A tryptophan, with an arginine just before it and a lysine about one helical turn after it, marks the site studied here on a helix-turn-helix protein from Chitinophagaceae. The binder was an antibody Fv. All structures and outcomes were computed, not measured, with each change judged by how a predictive model rated the interface.

Target sequence: MNNPFEAILSEIGEVKAILKETPTLPTAAQVEIIDRAELCKRLAITEPTAIRWEKKGAIPCFRIGSNVRYNWHSVVSSLENRRVA

Starting Fv: VH: DVQLQESGPSLVKPSQTLSLTCSVTGDSGTRLFISWIRKFPGNRLEYMGYVDLDGDTYYNPSLKSRISITRDTSKNQYYLDLNSVTTEDTATYYCANFLGSYWGQGTLVTVSA VL: DIVLTQSPATLSVTPGNSVSLSCRASQSIGEQLHWYQQKSHESPRLLIKFANQLQSGIPSRFSGSGSGTDFTLSINSVETEDFGMYFCQQSYTRNKTFGGGTKLEIK

Predicted complex (target, then binder):
Amino acid sequence: MNNPFEAILSEIGEVKAILKETPTLPTAAQVEIIDRAELCKRLAITEPTAIRWEKKGAIPCFRIGSNVRYNWHSVVSSLENRRVA
Amino acid sequence: DVQLQESGPSLVKPSQTLSLTCSVTGDSGTRLFISWIRKFPGNRLEYMGYVDLDGDTYYNPSLKSRISITRDTSKNQYYLDLNSVTTEDTATYYCANFLGSYWGQGTLVTVSA
Amino acid sequence: DIVLTQSPATLSVTPGNSVSLSCRASQSIGEQLHWYQQKSHESPRLLIKFANQLQSGIPSRFSGSGSGTDFTLSINSVETEDFGMYFCQQSYTRNKTFGGGTKLEIK
Repeated sequence: MNNPFEAILSEIGEVKAILKETPTLPTAAQVEIIDRAELCKRLAITEPTAIRWEKKGAIPCFRIGSNVRYNWHSVVSSLENRRVA
Repeated sequence: DVQLQESGPSLVKPSQTLSLTCSVTGDSGTRLFISWIRKFPGNRLEYMGYVDLDGDTYYNPSLKSRISITRDTSKNQYYLDLNSVTTEDTATYYCANFLGSYWGQGTLVTVSA
Repeated sequence: DIVLTQSPATLSVTPGNSVSLSCRASQSIGEQLHWYQQKSHESPRLLIKFANQLQSGIPSRFSGSGSGTDFTLSINSVETEDFGMYFCQQSYTRNKTFGGGTKLEIK
């Protein structure tokens, strides 16, 4: 008997184990989602520059509908570790 | 790992151009946000400028007429030129990435007759 | 230019004690402030980014706090390896500036 809930729970358990072993989540602000205006303010760049860097893959982003959003910590990590060409 | 290393002359005469190279090795991509920073005698740090991921530059206004930062992405090298140096340009020069998670080891440049 | 004023200029401490280093900006800079350590004969090392984010590989006895104009670097239980210069740096504008530094020395 195939039980899809057991498969899902197993995958969730695997993710939880990875998170427990890896201190990848920083403080209470570890997942901080910001918009482009705030991104530009924090990086001291213009909106056209932010868009160009997104297109080059230097600034990770995602969309909620038509709105572009950023995980701030991912942006900082990407800019420090540099994008692979 | 990314490694940065400055190279260039350790002694430059007044009025000449100081030219330094930052060489990047390791598993980095072909483009970096590279800053040049110098440390004067007496432990004062000055941010000189940067070249960004697009190749666009920003220069400290106090240096704007004398400084040039360029790059050769095929060699993964970044260059600093500082024209018309005086003894007041004697400092240890560093290159660093975006927030300085990687710094070169620094190169002392003395400007003396 | 945004001026960063670090105080004290020199801080003498016995290892094992905790200290706080101050950085004050001449205008609000949000959280766009970073902390560096520089020991003798070494390159600067990033400790704290964006006011309060501990850099990877930096011991947890280091922490940062503050926003706007007043920022603090805290070292809980100072170790002998911690002595050296500490600099704050702002990235709120493209004309990035450093503070004058605080020398942490053994008492």

Residues are numbered sequentially along each chain, not by an antibody scheme. Binder residues carry the label VH or VL, and unlabelled residues belong to the target. At the start, VH CDR-H1 and CDR-H2 gathered around Trp53, CDR-H3 lay against Leu43, Leu79 and Glu80, and VL reached Arg42, Trp72, His73, Val76 and Glu80. Each design was built on the best design so far and compared with it.

The first design combined VH L99N with VL Q55K. VH Leu99, in CDR-H3, rested against Glu80, which VL Gln55 in CDR-L2 only grazed. It ranked lower than the start. No reliable pose emerged, so although a lysine near a glutamate looks attractive, there was no evidence that the pair formed.

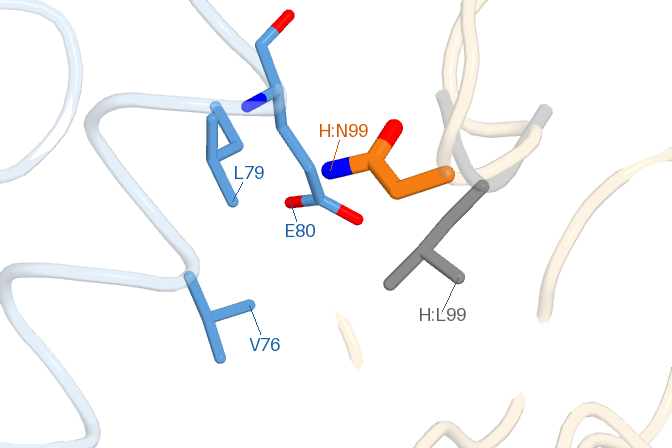
VH L99N overlaid on the earlier pose near Val76, Leu79 and Glu80, with the old side chain gray, the new one orange and target residues blue. Dashes in these pictures mark polar contacts in a single prediction; a bond that most other predictions lack is treated as absent in the text.

In VH F33A with VL S91L/R94N, the CDR-H1 phenylalanine had lain against Trp53. In CDR-L3, VL Ser91 had brushed Arg42 and Ala44, and VL Arg94 had brushed Ala44. Predicted binding was reduced, and the Fv could not be placed with confidence. Alanine may have left too little surface against the tryptophan, though the VL mutations could also have been responsible.

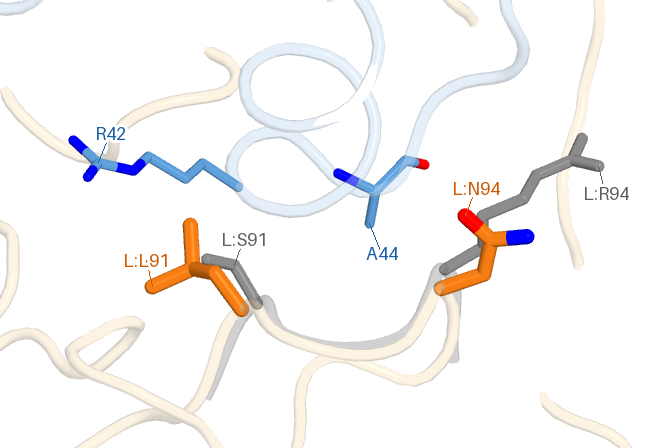
VL S91L/R94N beside Arg42 and Ala44.

VL F50K/Q53K/Y92D introduced charges into two loops. VL Phe50 had covered Trp72 and Val76, VL Gln53 had hydrogen-bonded to His73, and VL Tyr92 had skimmed Lys41 and Ala44. This design ranked lower and had no dependable pose. A charged amine on a nonpolar patch was one plausible cost among the three.

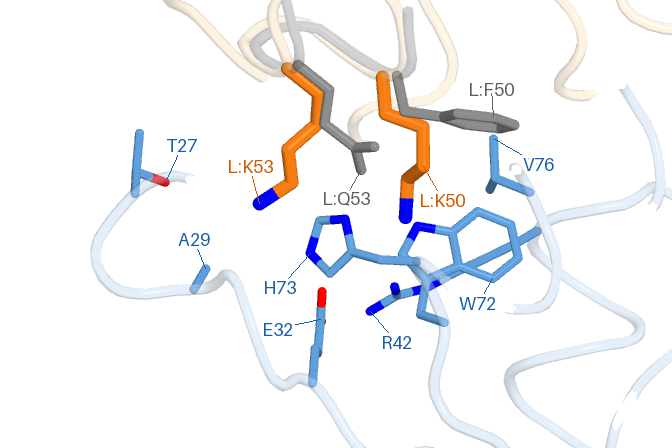
VL F50K/Q53K overlaid on the earlier pose, with Arg42, Trp72, His73 and Val76 among the target residues drawn.

VH G29F/L53K/D56P altered a CDR-H1 glycine with no consistent contact, a CDR-H2 leucine against Trp53, and an aspartate at the edge of Arg52. Predicted binding fell, leaving the pose uncertain. The lysine may have been unwelcome near Arg52 and Lys56, while removing a glycine and adding a proline could each have strained a loop.

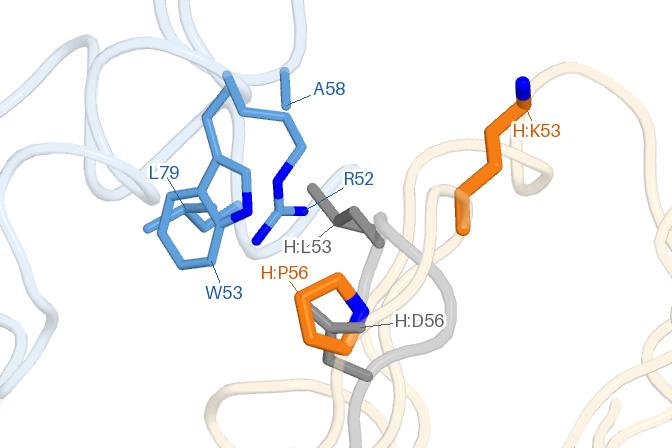
VH L53K/D56P near Arg52, Trp53, Ala58 and Leu79.

VH R31K/N97V came together with VL F50L. VH Arg31 had stood close to the like-charged Lys56, VH Asn97 had lightly touched Glu80, and VL Phe50 had covered Trp72 and Val76. Predicted binding was essentially unchanged, and the start remained the best design so far. The pose shifted: VL Leu50 met Arg42 and Trp72, VH Lys31 grazed Asn81, and VH Val97 made no lasting contact. VL Gln32 gained Lys41, while Glu80 lost its contact with VH Leu99 and its salt bridge to VL Lys49. Gains and losses apparently balanced.

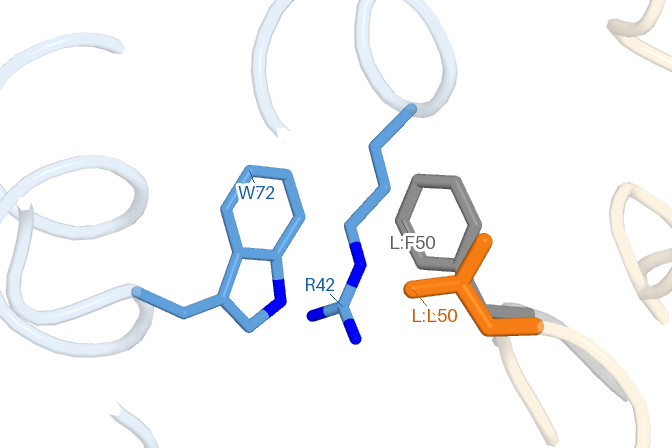
VL F50L with Arg42 and Trp72, the old binder overlaid on the new pose.

VH L99H with VL Q53W replaced the leucine against Glu80 and the glutamine hydrogen-bonded to His73. The result ranked lower, without a trustworthy pose. Both designs that put a polar residue at VH 99 had now lost ground, suggesting a preference for leucine, though each carried a second mutation.

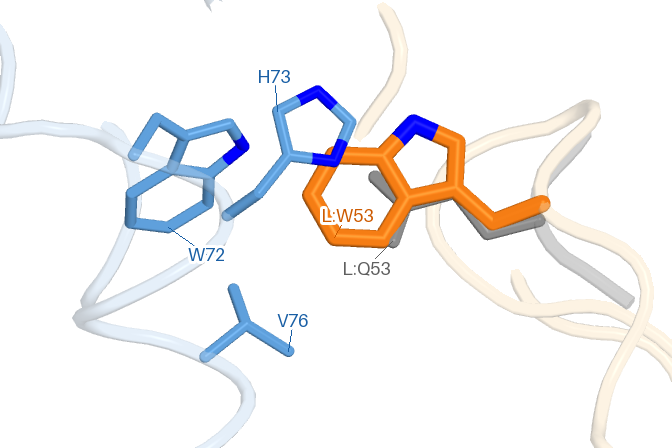
VL Q53W beside Trp72, His73 and Val76.

VH R31N/F33V changed two CDR-H1 residues, the arginine near Lys56 and the phenylalanine against Trp53. Predicted binding improved, and both mutations were carried forward. VH Asn31 only brushed Lys56, and VH Val33 still touched Trp53. CDR-H3 resettled, with VH Leu99 gaining Val76 and Leu79 and VH Ser101 gaining Glu80, although VH Phe98 left Leu43 and Leu79 and VL Phe50 left Val76. Relief of charge repulsion, a better fit by the smaller side chain, or both could explain the gain.

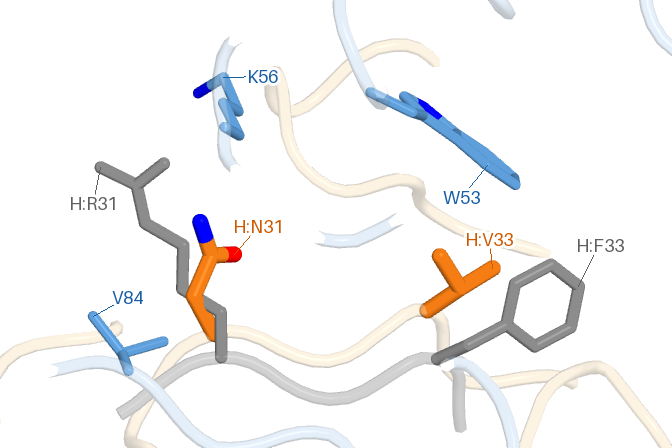
VH R31N/F33V with Trp53, Lys56 and Val84.

In the updated design, VH Asp56 of CDR-H2 formed a salt bridge with Arg52, and VH D56I changed this residue alone. The design ranked higher and became the best so far. The isoleucine scarcely reached Arg52, but VH Asp52 gained a hydrogen bond to Trp53, VH Leu53 traded a backbone hydrogen bond to Lys56 for packing, and VL Lys49 settled against Glu80. The salt bridge was evidently dispensable, perhaps because the loop, which still held two aspartates, sat better without it.

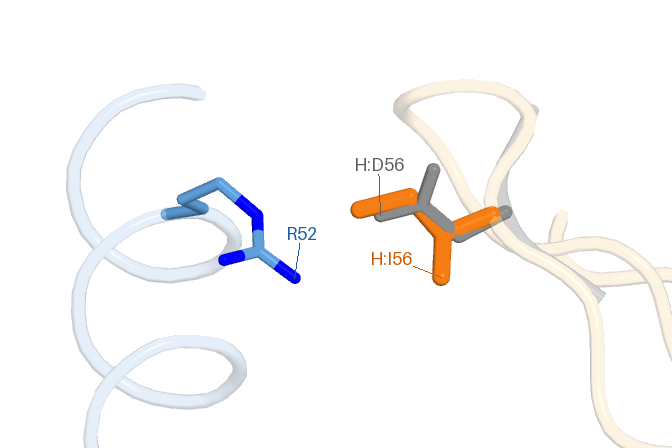
VH D56I beside Arg52.

VH F98N exchanged the CDR-H3 phenylalanine, then lying against Trp53, for a small amide. Predicted binding was sharply reduced, and no convincing pose remained. As a single mutation, it pointed directly to this position, where the ring probably supplied nonpolar surface that asparagine could not.

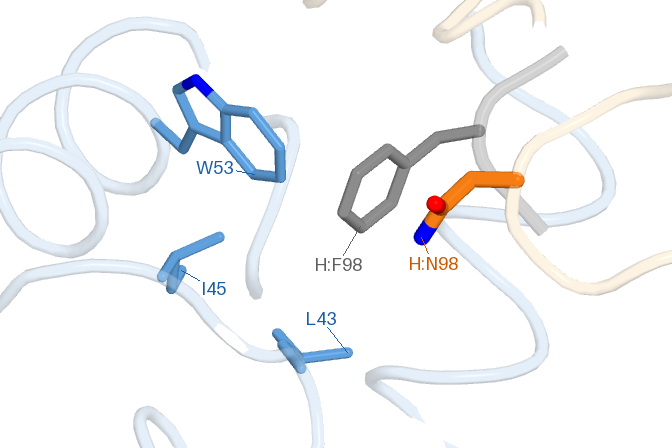
VH F98N with Leu43, Ile45 and Trp53.

VH L32W/V33F enlarged a leucine that grazed Arg82 and restored the original phenylalanine beside Trp53. It ranked lower. Both rings made contact, with Arg82 and Trp53 respectively. VH Phe98 regained Leu43, VH Asn97 bonded to the Glu80 backbone, and the hydrogen bond to Trp53 passed from VH Asp52 to VH Asp54. However, VH Leu99 lost Val76 and Leu79, the contacts that had arrived with VH Val33. Bulk in CDR-H1 may have kept CDR-H3 from seating there.

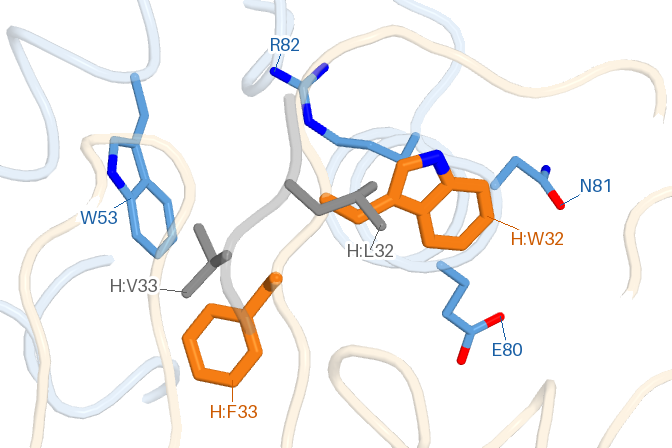
VH L32W/V33F with Trp53, Glu80, Asn81 and Arg82.

VL Y92F removed the hydroxyl from a CDR-L3 tyrosine on the fringe of Lys41 and Ala44. The ranking hardly moved, and the mutation was not kept. The phenylalanine still brushed Ala44, and VH Asp54 picked up packing against Lys56. The hydroxyl seemed to contribute little.

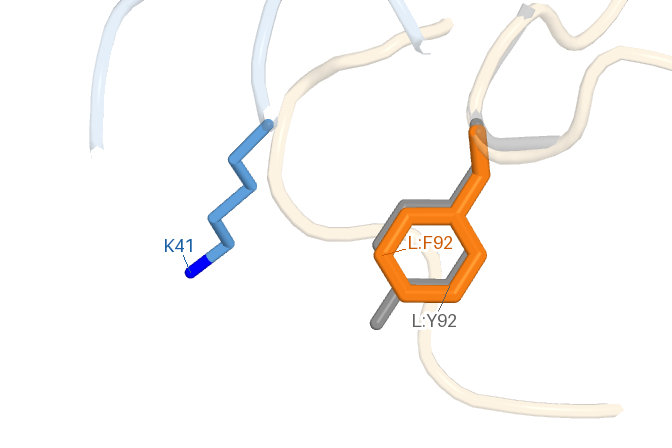
VL Y92F near Lys41.

VH L32R with VL Y92S changed the leucine at the edge of Arg82 and that same tyrosine. Predicted binding stayed about level, so neither was retained. VH Arg32 lay against Arg82 despite their like charges, VL Ser92 skimmed Ala44, and VH Ile56 replaced VH Asp54 in packing against Arg52. Added contact may have offset the repulsion, and VL 92 again looked tolerant.

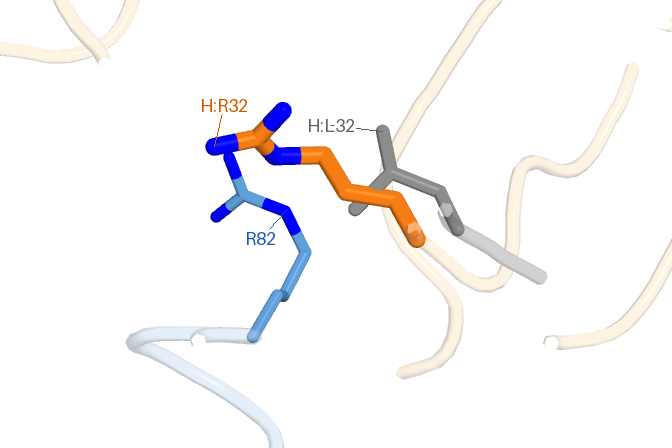
VH L32R beside Arg82.

VH D52L/Y102W was combined with VL S91Q. VH Asp52 had both touched and hydrogen-bonded to Trp53, whereas VH Tyr102 had only grazed Glu80 and Asn81, and VL Ser91 had grazed Arg42 and Ala44. The design ranked far lower, and the pose moved. VH Leu52 still touched Trp53 and VH Trp102 stayed peripheral, but VL Gln91 now brushed Trp72 and Val76. VH Val33 left Trp53 and VH Leu53 left Lys56, both meeting Leu79 instead. Losing the aspartate's hydrogen bond may have unmoored CDR-H2, though no design tested this alone.

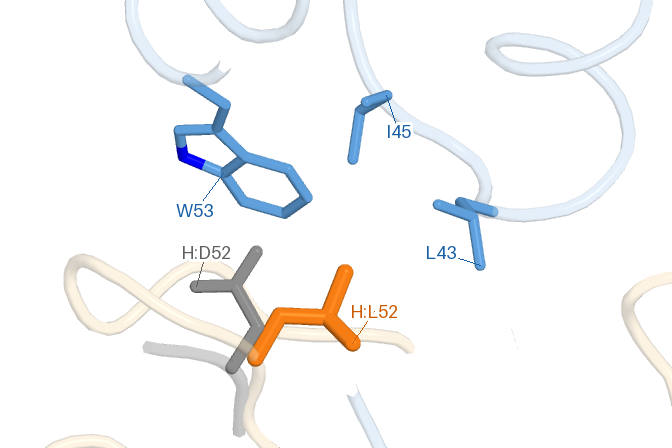
VH D52L with Leu43, Ile45 and Trp53, the old binder overlaid on the new pose.

VH S101N lengthened a CDR-H3 serine that rested against Glu80. Predicted binding was improved, and the mutation joined the best design so far. Asparagine kept the contact and added a hydrogen bond to the Glu80 backbone, which its longer side chain presumably brought within reach.

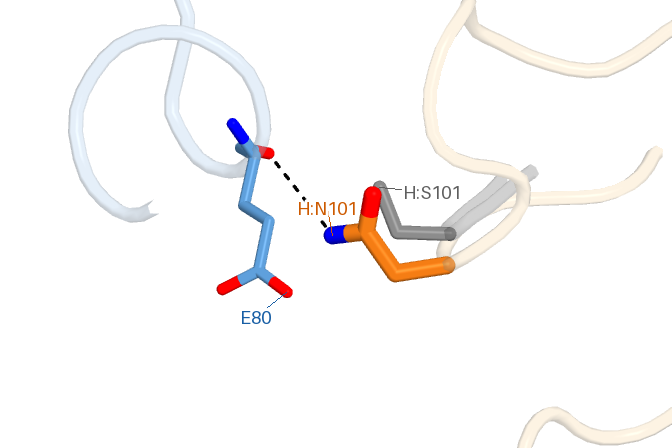
VH S101N beside Glu80.

VH L53P/G100L came with VL R94Q. VH Leu53 had contacted Trp53, Lys56 and Arg82, VH Gly100 had no regular partner, and VL Arg94 had rested against Ala44. The combination ranked higher, and all three were carried forward. VH Pro53 kept only Lys56, VH Leu100 made no consistent contact, and VL Gln94 merely grazed Ala44. Elsewhere, VH Tyr50 gained Trp53, VH Asn31 gained Ala58 and VH Leu32 moved from Arg82 to Asn81, while VH Asp54 and VL Lys49 lost some packing. The mutated residues' own contacts did not explain the gain, which may have come from stiffer loops.

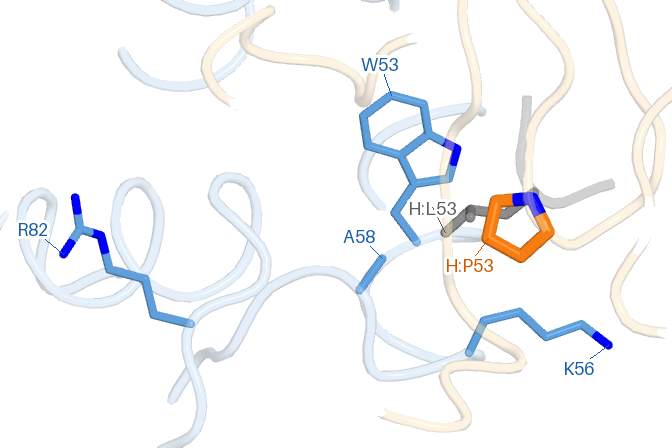
VH L53P with Trp53, Lys56, Ala58 and Arg82.

VH D54Q neutralized the CDR-H2 aspartate that formed salt bridges with Arg52 and Lys56. Predicted binding was about the same, and the aspartate stayed. Glutamine lay against both residues and hydrogen-bonded to the Arg52 backbone, which apparently compensated for the lost charge pairing.

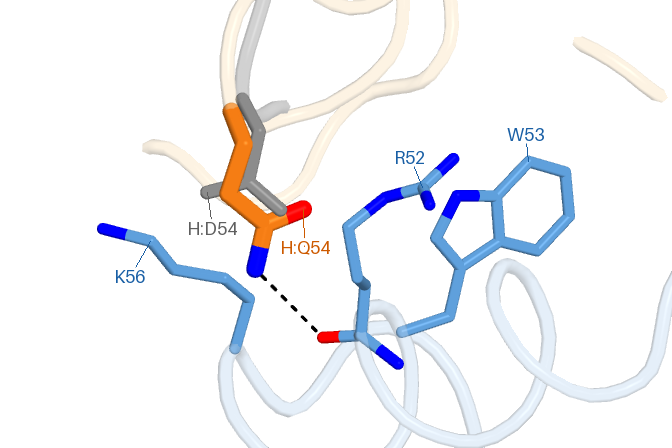
VH D54Q with Arg52, Trp53 and Lys56.

VH F98D placed a carboxylate where the phenylalanine now touched Leu43, Trp53 and Leu79. It ranked far lower, and the complex could no longer be modelled reliably. Like asparagine before it, aspartate was probably too small and too polar for these hydrophobic neighbors.

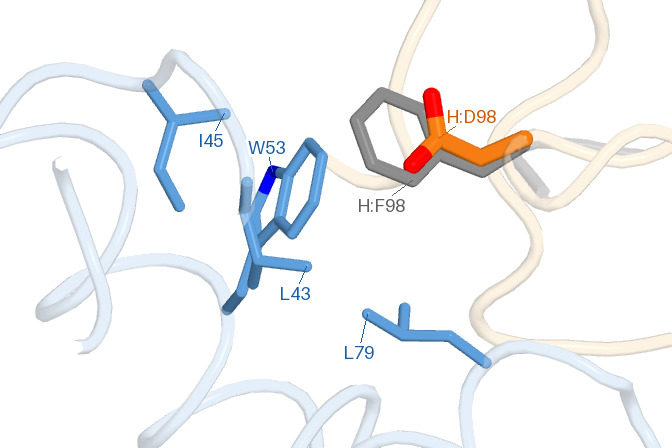
VH F98D overlaid on the earlier pose with Leu43, Ile45, Trp53 and Leu79.

The best design overall carried VH R31N/F33V/L53P/D56I/G100L/S101N and VL R94Q. It ranked far higher than the start, and its interface was predicted with confidence.

Final Fv: VH: DVQLQESGPSLVKPSQTLSLTCSVTGDSGTNLVISWIRKFPGNRLEYMGYVDPDGITYYNPSLKSRISITRDTSKNQYYLDLNSVTTEDTATYYCANFLLNYWGQGTLVTVSA VL: DIVLTQSPATLSVTPGNSVSLSCRASQSIGEQLHWYQQKSHESPRLLIKFANQLQSGIPSRFSGSGSGTDFTLSINSVETEDFGMYFCQQSYTQNKTFGGGTKLEIK

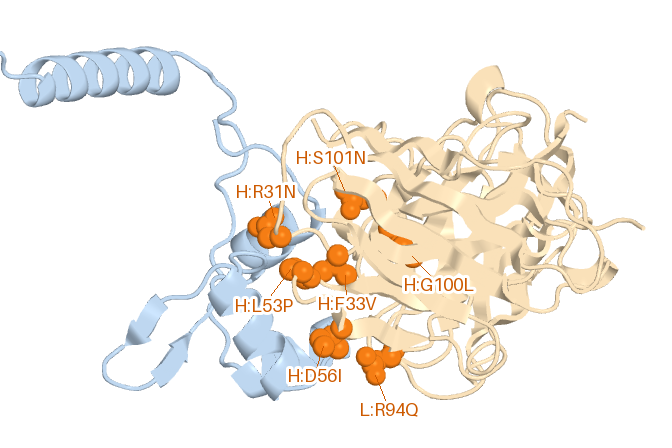
The final complex, with the target pale blue, the binder pale orange and side chains that differ from the start as orange spheres.

The predictions favor a binder that covers the hydrophobic surface of Leu43, Trp53, Val76 and Leu79. Phenylalanine at VH 98 had the clearest support, since both small polar replacements sharply reduced predicted binding. On evidence from combined mutations, they also favor leucine at VH 99, a compact valine at VH 33, and a nonpolar residue at VL 50 against Trp72.

Around that core, they favor well-placed polar groups: VH Asp52 hydrogen-bonded to Trp53, VH Asn101 to the Glu80 backbone and VL Gln32 to the Arg42 backbone, with VL Lys49 paired with Glu80. Of these, only VH 101 was tested alone. The basic Arg52 and Lys56 did not demand a salt bridge at every opportunity, as VH 54 accepted aspartate or glutamine and VH 56 did better with isoleucine. Neutral VH Asn31 and VH Pro53 suited Lys56, and VL 92 tolerated phenylalanine or serine. Above all, the predictions argue against small polar residues at VH 98, and more tentatively against paired bulky rings at VH 32 and 33, positive charge beside Lys56, and loss of the hydrogen bond to Trp53.